# Reading a nanobody interface with a HEPN domain protein

The target is a HEPN domain-containing protein from Betaproteobacteria. The site of interest combines a helical surface with neighboring loops, and the binder is a 118-residue nanobody.

Target sequence: MTDEAKFNRFSIALKDFEKAKAFLAEAKNQQYGGLIHEALVFSAIICYFRPFTHNEKDPNSAAAPKLELSDFAPLSPDELCIHEICKELRNKALAHAEIKHHPTRLDRETGLISSAIFSLVGRAPDLEGLSELICKFIKQCHNKRADYVHAVRAP

Starting nanobody: QVQLVESGGGLVQAGGSLRLSCVVSGSVTRVIRMGWYRQAPGKQRELVAAIQPSGNTNYVDSVKGRFTISKDNAKKTVYLQMNSLKPEDTADYFCNLAQLSGGLKEVWGQGTQVTVSS

A model of the two together, with the target as the first chain:
Amino acid sequence: MTDEAKFNRFSIALKDFEKAKAFLAEAKNQQYGGLIHEALVFSAIICYFRPFTHNEKDPNSAAAPKLELSDFAPLSPDELCIHEICKELRNKALAHAEIKHHPTRLDRETGLISSAIFSLVGRAPDLEGLSELICKFIKQCHNKRADYVHAVRAP
Amino acid sequence: QVQLVESGGGLVQAGGSLRLSCVVSGSVTRVIRMGWYRQAPGKQRELVAAIQPSGNTNYVDSVKGRFTISKDNAKKTVYLQMNSLKPEDTADYFCNLAQLSGGLKEVWGQGTQVTVSS
Repeated sequence: MTDEAKFNRFSIALKDFEKAKAFLAEAKNQQYGGLIHEALVFSAIICYFRPFTHNEKDPNSAAAPKLELSDFAPLSPDELCIHEICKELRNKALAHAEIKHHPTRLDRETGLISSAIFSLVGRAPDLEGLSELICKFIKQCHNKRADYVHAVRAP
Repeated sequence: QVQLVESGGGLVQAGGSLRLSCVVSGSVTRVIRMGWYRQAPGKQRELVAAIQPSGNTNYVDSVKGRFTISKDNAKKTVYLQMNSLKPEDTADYFCNLAQLSGGLKEVWGQGTQVTVSS
């Protein structure tokens, strides 16, 4: 991997992490469990996890492989749990987008109509913890990419 | 194999109080969150309050300042203290547990009815 590609993998990730941080910050201004709050939490989770799923796009540009957790300092058990929850919620959200019609089922014992309504807010990780984790990754991305800044400066 | 059993529902006058309990039985894995949901007749089930393993809590605006979610880890129990009850709080209340167990999984209780008379 070229020094330019190493610089760009962290720079691309920084853009996604900064967006995720911004979405979480705005979510704090919204009604918990409301439509806008849920949309912002969804957007934050998608942006947060994208660096760990992003593949190289162009072999002649600064395209870089996805990040791995091993690219960063070890996570605490709580931080790893947050990361895994985000992974699962992203995967469930993508599965719901591909299966648009879920069967509605009447629960005969309770008389409740169950539906396959996916709600991120009820399943989201500790958002304060996620915000802190994102800040740690942002700082580490800045530090790690500083080693390669020469590759993107004009002579 | 995880089961949730709610209790503490009933009929109460507006302005009154109730305390709901949710007892967790069985082997739980990495708990992400527990919460209370409610479903009024003809409406969709909605989140009311959530509590994280860290102790952090969140409430929907309609119950902030009136309801308090708490937990007792030793008793494997989550509580919802409901004060200043209003007729619009009338619903079936359901306990929910989200956990990581080979993926994100949720468990629901059978619910407990709360009826607030005017």

All structures and binding effects here come from computation rather than measurement. Residues are numbered sequentially along each chain, not by an antibody scheme. Each design mutates the parent sequence, meaning the best one so far.

## 1. L100S

Problem: L100, in the nanobody's CDR3 loop, only grazes the target's helical residues E84 and E88. What happens with a small, polar serine there?

Solution: Predicted binding is much weaker, and the parent sequence stays. The complex cannot be modelled with confidence, so there are no new contacts to read. Leucine may shield the helix or support CDR3 more than its light contacts suggest.

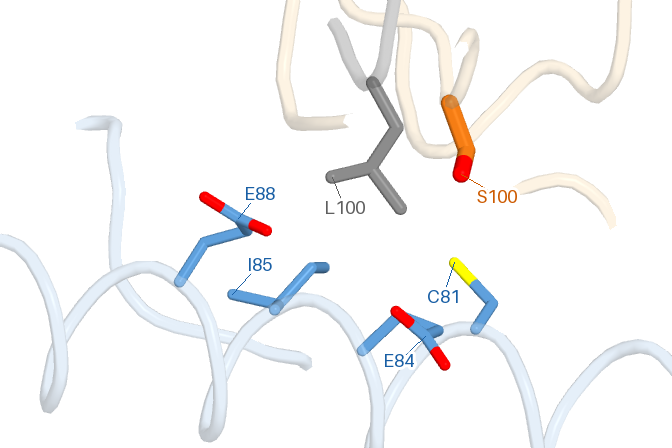
L100S beside target C81, E84, I85 and E88, with the old side chain gray, the new one orange and target residues blue. In every panel, a dashed line is a polar contact in that particular model; the text goes by what most predictions agree on, which may be fewer bonds.

## 2. E106D

Problem: E106 in CDR3 rests against target R123 and forms a salt bridge with it. How does the shorter aspartate compare?

Solution: Predicted affinity increases, and E106D is carried forward. D106 keeps the salt bridge, though not the packing, and nanobody R30 gains a salt bridge to target E84. A shorter acid may hold the arginine with less flexibility to give up.

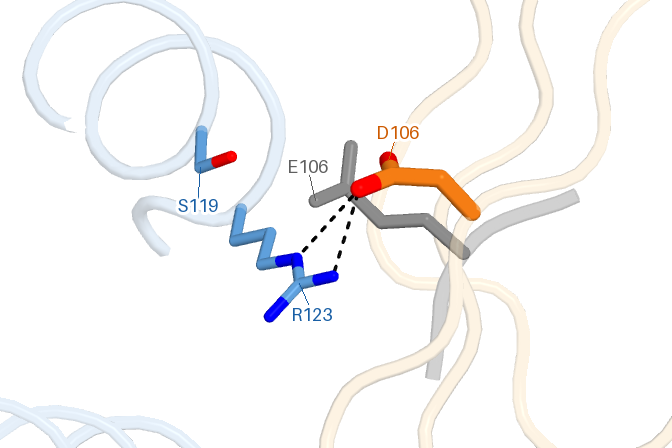
E106D with target S119 and R123.

## 3. L104Q

Problem: L104 in CDR3 lies against target E88, L89, K92 and R123. What does glutamine do among these mostly charged neighbors?

Solution: The mutation is computed to be strongly unfavorable and is dropped. No reliable binding pose emerges. Glutamate, lysine and arginine have hydrocarbon stems beneath their charged tips, and together with L89 these probably make a surface that suits a nonpolar partner.

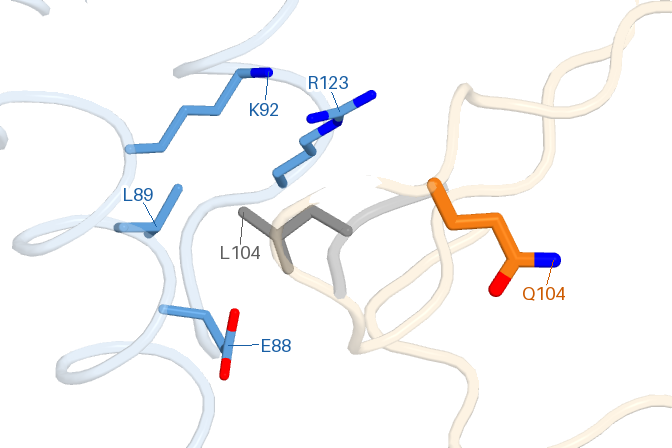
L104Q overlaid on the parent's pose, with target E88, L89, K92 and R123.

## 4. L104M

Problem: What if L104 becomes methionine, a flexible, unbranched side chain, against the same patch?

Solution: Predicted binding is essentially unchanged, so leucine stays. M104 touches the same target residues, which suggests that a different nonpolar shape can serve. Nanobody R30 loses its salt bridge to target E84 at no evident cost.

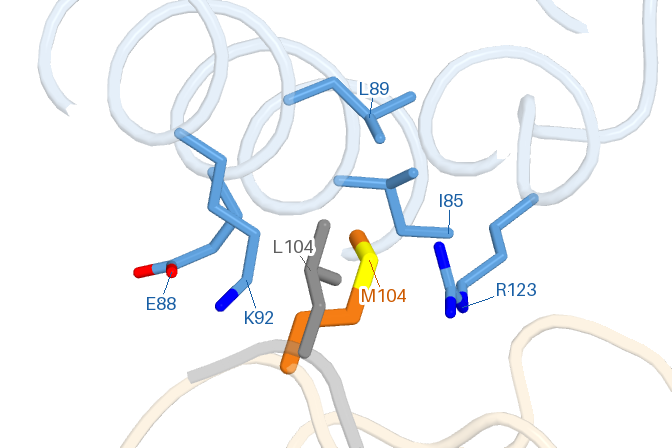
L104M with target I85, E88, L89, K92 and R123.

## 5. L104F

Problem: How does the patch under L104 respond to phenylalanine's larger, rigid ring?

Solution: Predicted binding is stronger, and L104F joins the parent sequence. F104 keeps leucine's partners, while nanobody L100 now packs against target I85. The ring may cover the patch more fully and help settle CDR3 against the helix.

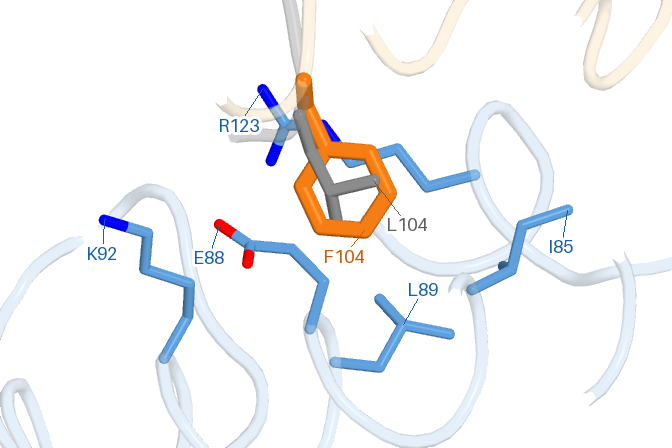
L104F with target I85, E88, L89, K92 and R123.

## 6. A98Y

Problem: A98 in CDR3 makes only glancing contact with target G122. What follows from putting tyrosine there?

Solution: Predicted affinity decreases sharply, and the parent sequence is kept. Y98 reaches target R123, and nanobody R30 meets target C81. However, nanobody I32 and F104 lose touch with R123, and L100 leaves target I85. In these surroundings, the ring seems to crowd its neighbors out of position.

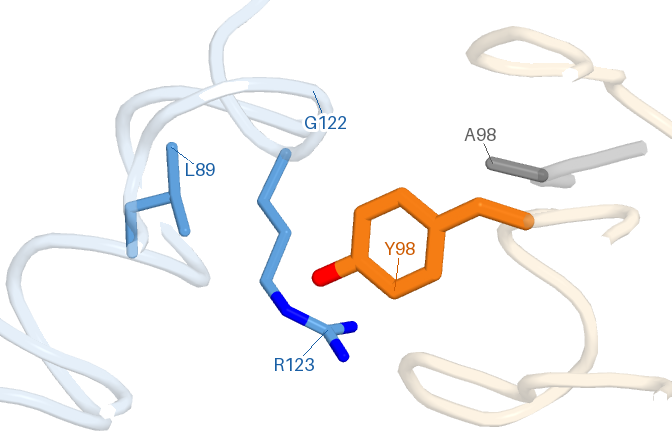
A98Y with target L89, G122 and R123.

## 7. N58E

Problem: N58 in CDR2 sits against target Y32. What is the effect of a longer, negatively charged glutamate?

Solution: This design has much weaker predicted binding and is set aside. E58 still touches Y32, so the contacts do not explain the loss. One possibility is that an acid is costly near a target loop already carrying D126 and E128.

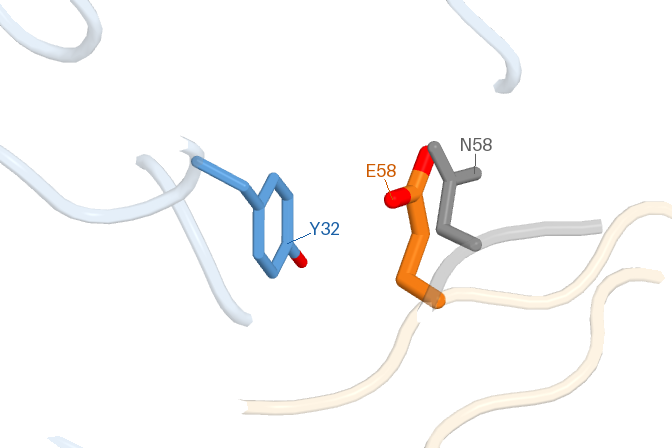
N58E with target Y32.

## 8. Q52Y

Problem: Q52 in CDR2 leans on target D126. How does tyrosine fare in its place?

Solution: The mutation is computed to be favorable and enters the parent sequence. Y52 covers target P125 as well as D126, and nanobody N56 adds packing against D126, although I32 loses contact with target R123. Aromatic rings often stack well on proline, a plausible source of the gain.

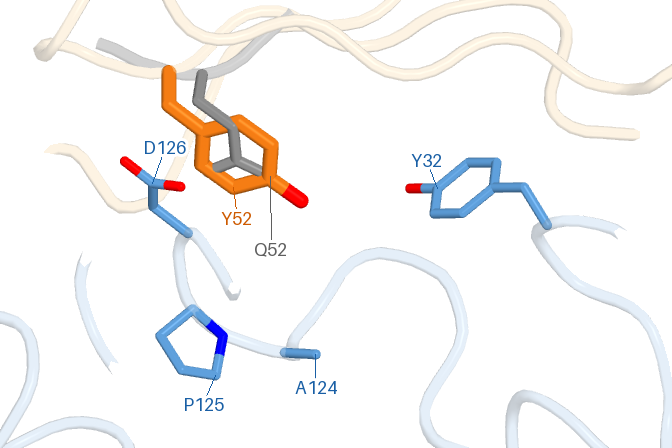
Q52Y with target Y32, A124, P125 and D126.

## 9. S54N

Problem: S54 in CDR2 hydrogen-bonds to target D126. What changes with asparagine, another hydrogen-bond donor?

Solution: Predicted affinity decreases, so serine remains. N54 still bonds to D126, leaving no obvious cause among the contacts. The compact hydroxyl may simply fit this loop with less strain.

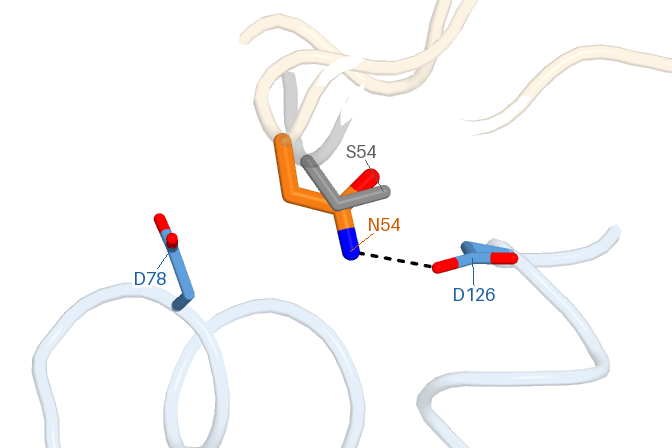
S54N with target D78 and D126.

## 10. R33N and A98Y

Problem: R33 in CDR1 rests on target G122 and hydrogen-bonds to its backbone, while A98 just brushes the same glycine. What happens when they become asparagine and tyrosine together?

Solution: Predicted binding is stronger, and both mutations are carried forward. N33 keeps the backbone bond, and Y98 packs against target R123 as F104 gives up that contact. Elsewhere on the nanobody, framework Y37 hydrogen-bonds to R123, framework L47 meets G122, and Y52 bonds to the backbone of target A124.

A98Y alone was computed to be strongly unfavorable, so shortening residue 33 may make room for the ring. But R33N is never tested alone, and the parent sequence has since gained Y52, so neither mutation can take the credit separately.

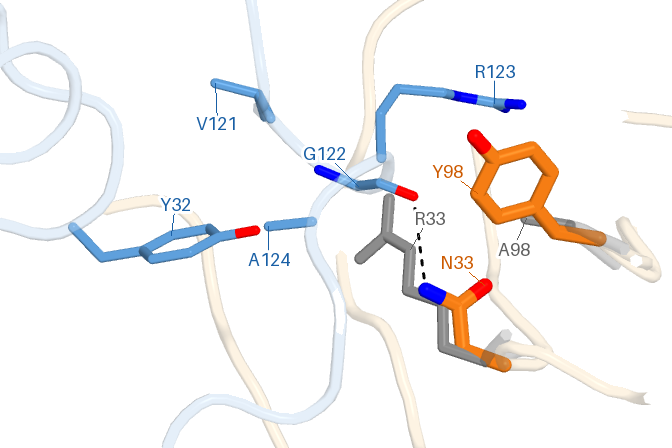
R33N and A98Y with target Y32, V121, G122, R123 and A124.

## 11. Y52F and N58G

Problem: Y52 covers target P125 and D126 and bonds to the A124 backbone, while N58 touches target Y32. What comes of removing both the tyrosine's hydroxyl and the asparagine's side chain?

Solution: The pair is computed to be unfavorable, and neither is kept. F52 retains the packing but cannot make the hydrogen bond. G58 hardly reaches Y32, and nanobody L47 loses target G122. Either mutation, or both, could be responsible.

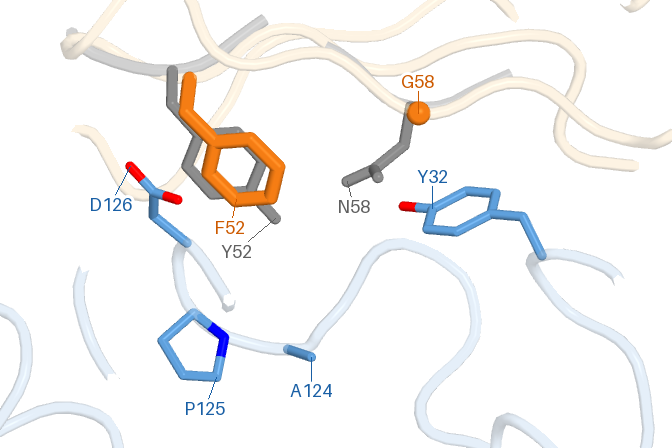
Y52F and N58G with target Y32, A124, P125 and D126.

## 12. F104I

Problem: F104 now lies on target I85, E88 and L89. How does the smaller, branched isoleucine compare?

Solution: Predicted affinity holds about steady, and phenylalanine stays. I104 keeps E88 and L89 but loses I85. With Y98 now covering target R123, nonpolar character may matter more here than the ring itself.

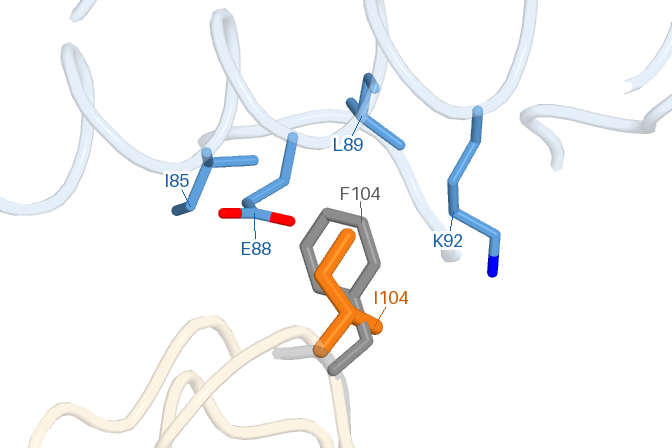
F104I with target I85, E88, L89 and K92.

## 13. K105R

Problem: K105 in CDR3 has no lasting contact with the target. Does arginine make a difference?

Solution: The computed effect is neutral, and lysine is retained. R105 also finds no stable partner, so the mutation probably just exchanges one exposed positive charge for another.

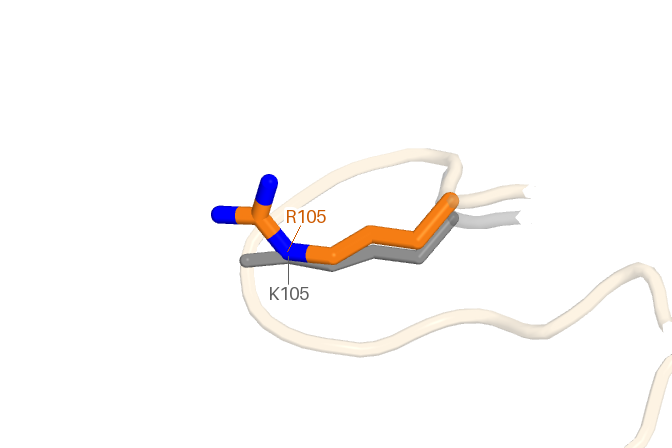
K105R, with no target residue near enough to draw.

## 14. Q99L

Problem: Q99, also in CDR3, makes no consistent target contact. What does a nonpolar leucine do there?

Solution: Predicted binding stays about the same, as does the parent sequence. L99 does not engage the target either. The salt bridge from nanobody R30 to target E84 returns, again with little apparent influence.

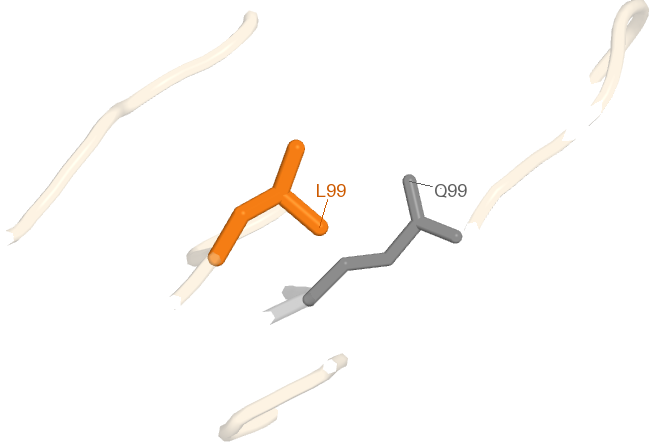
Q99L, with no target residue within drawing range.

## 15. I32P

Problem: I32 in CDR1 packs against target I85. What is the effect of proline, which constrains the backbone?

Solution: Predicted binding is weaker, and isoleucine stays. P32 has no stable target contact. Nanobody N33 and Y37 lose their hydrogen bonds to target G122 and R123, and L47 leaves target Y32. Such widespread losses suggest that proline reshapes CDR1 or shifts the whole nanobody.

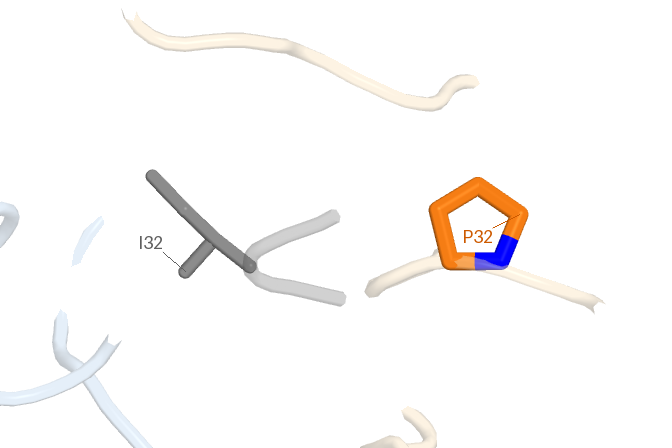
I32P, with the old binder overlaid on the new pose and no target residue close enough to show.

## What the target wants

The best sequence is design 10, which carries R33N, Q52Y, A98Y, L104F and E106D. Its interface is modelled with confidence, and its predicted binding is much stronger than that of the starting nanobody.

Final nanobody: QVQLVESGGGLVQAGGSLRLSCVVSGSVTRVINMGWYRQAPGKQRELVAAIYPSGNTNYVDSVKGRFTISKDNAKKTVYLQMNSLKPEDTADYFCNLYQLSGGFKDVWGQGTQVTVSS

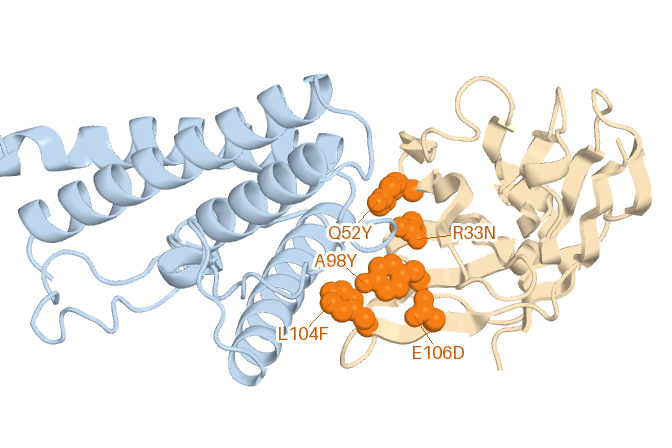
The final complex, with the target pale blue, the nanobody pale orange and side chains that differ from the start as orange spheres.

Against the target helix around I85, E88 and L89, the predictions favor nonpolar side chains: isoleucine at nanobody position 32, leucine at 100, and phenylalanine or isoleucine at 104.

Along the target loop from G122 to D126, they favor a mix of rings and compact polar groups. Nanobody D106 pairs with R123, which Y98 packs against and Y37 hydrogen-bonds to. N33 and Y52 bond to the loop's backbone, Y52 also covers P125, and S54 and N56 bond to D126. Nearby, L47 and N58 rest on target Y32. Positions 99 and 105 appear tolerant of the mutations tried.

The predictions argue against serine at 100, glutamine at 104, glutamate at 58, asparagine at 54, proline at 32, and the Y52F and N58G pair. Tyrosine at 98 is favored only in the design that also has N33 and Y52, so choose that ring together with its neighbors.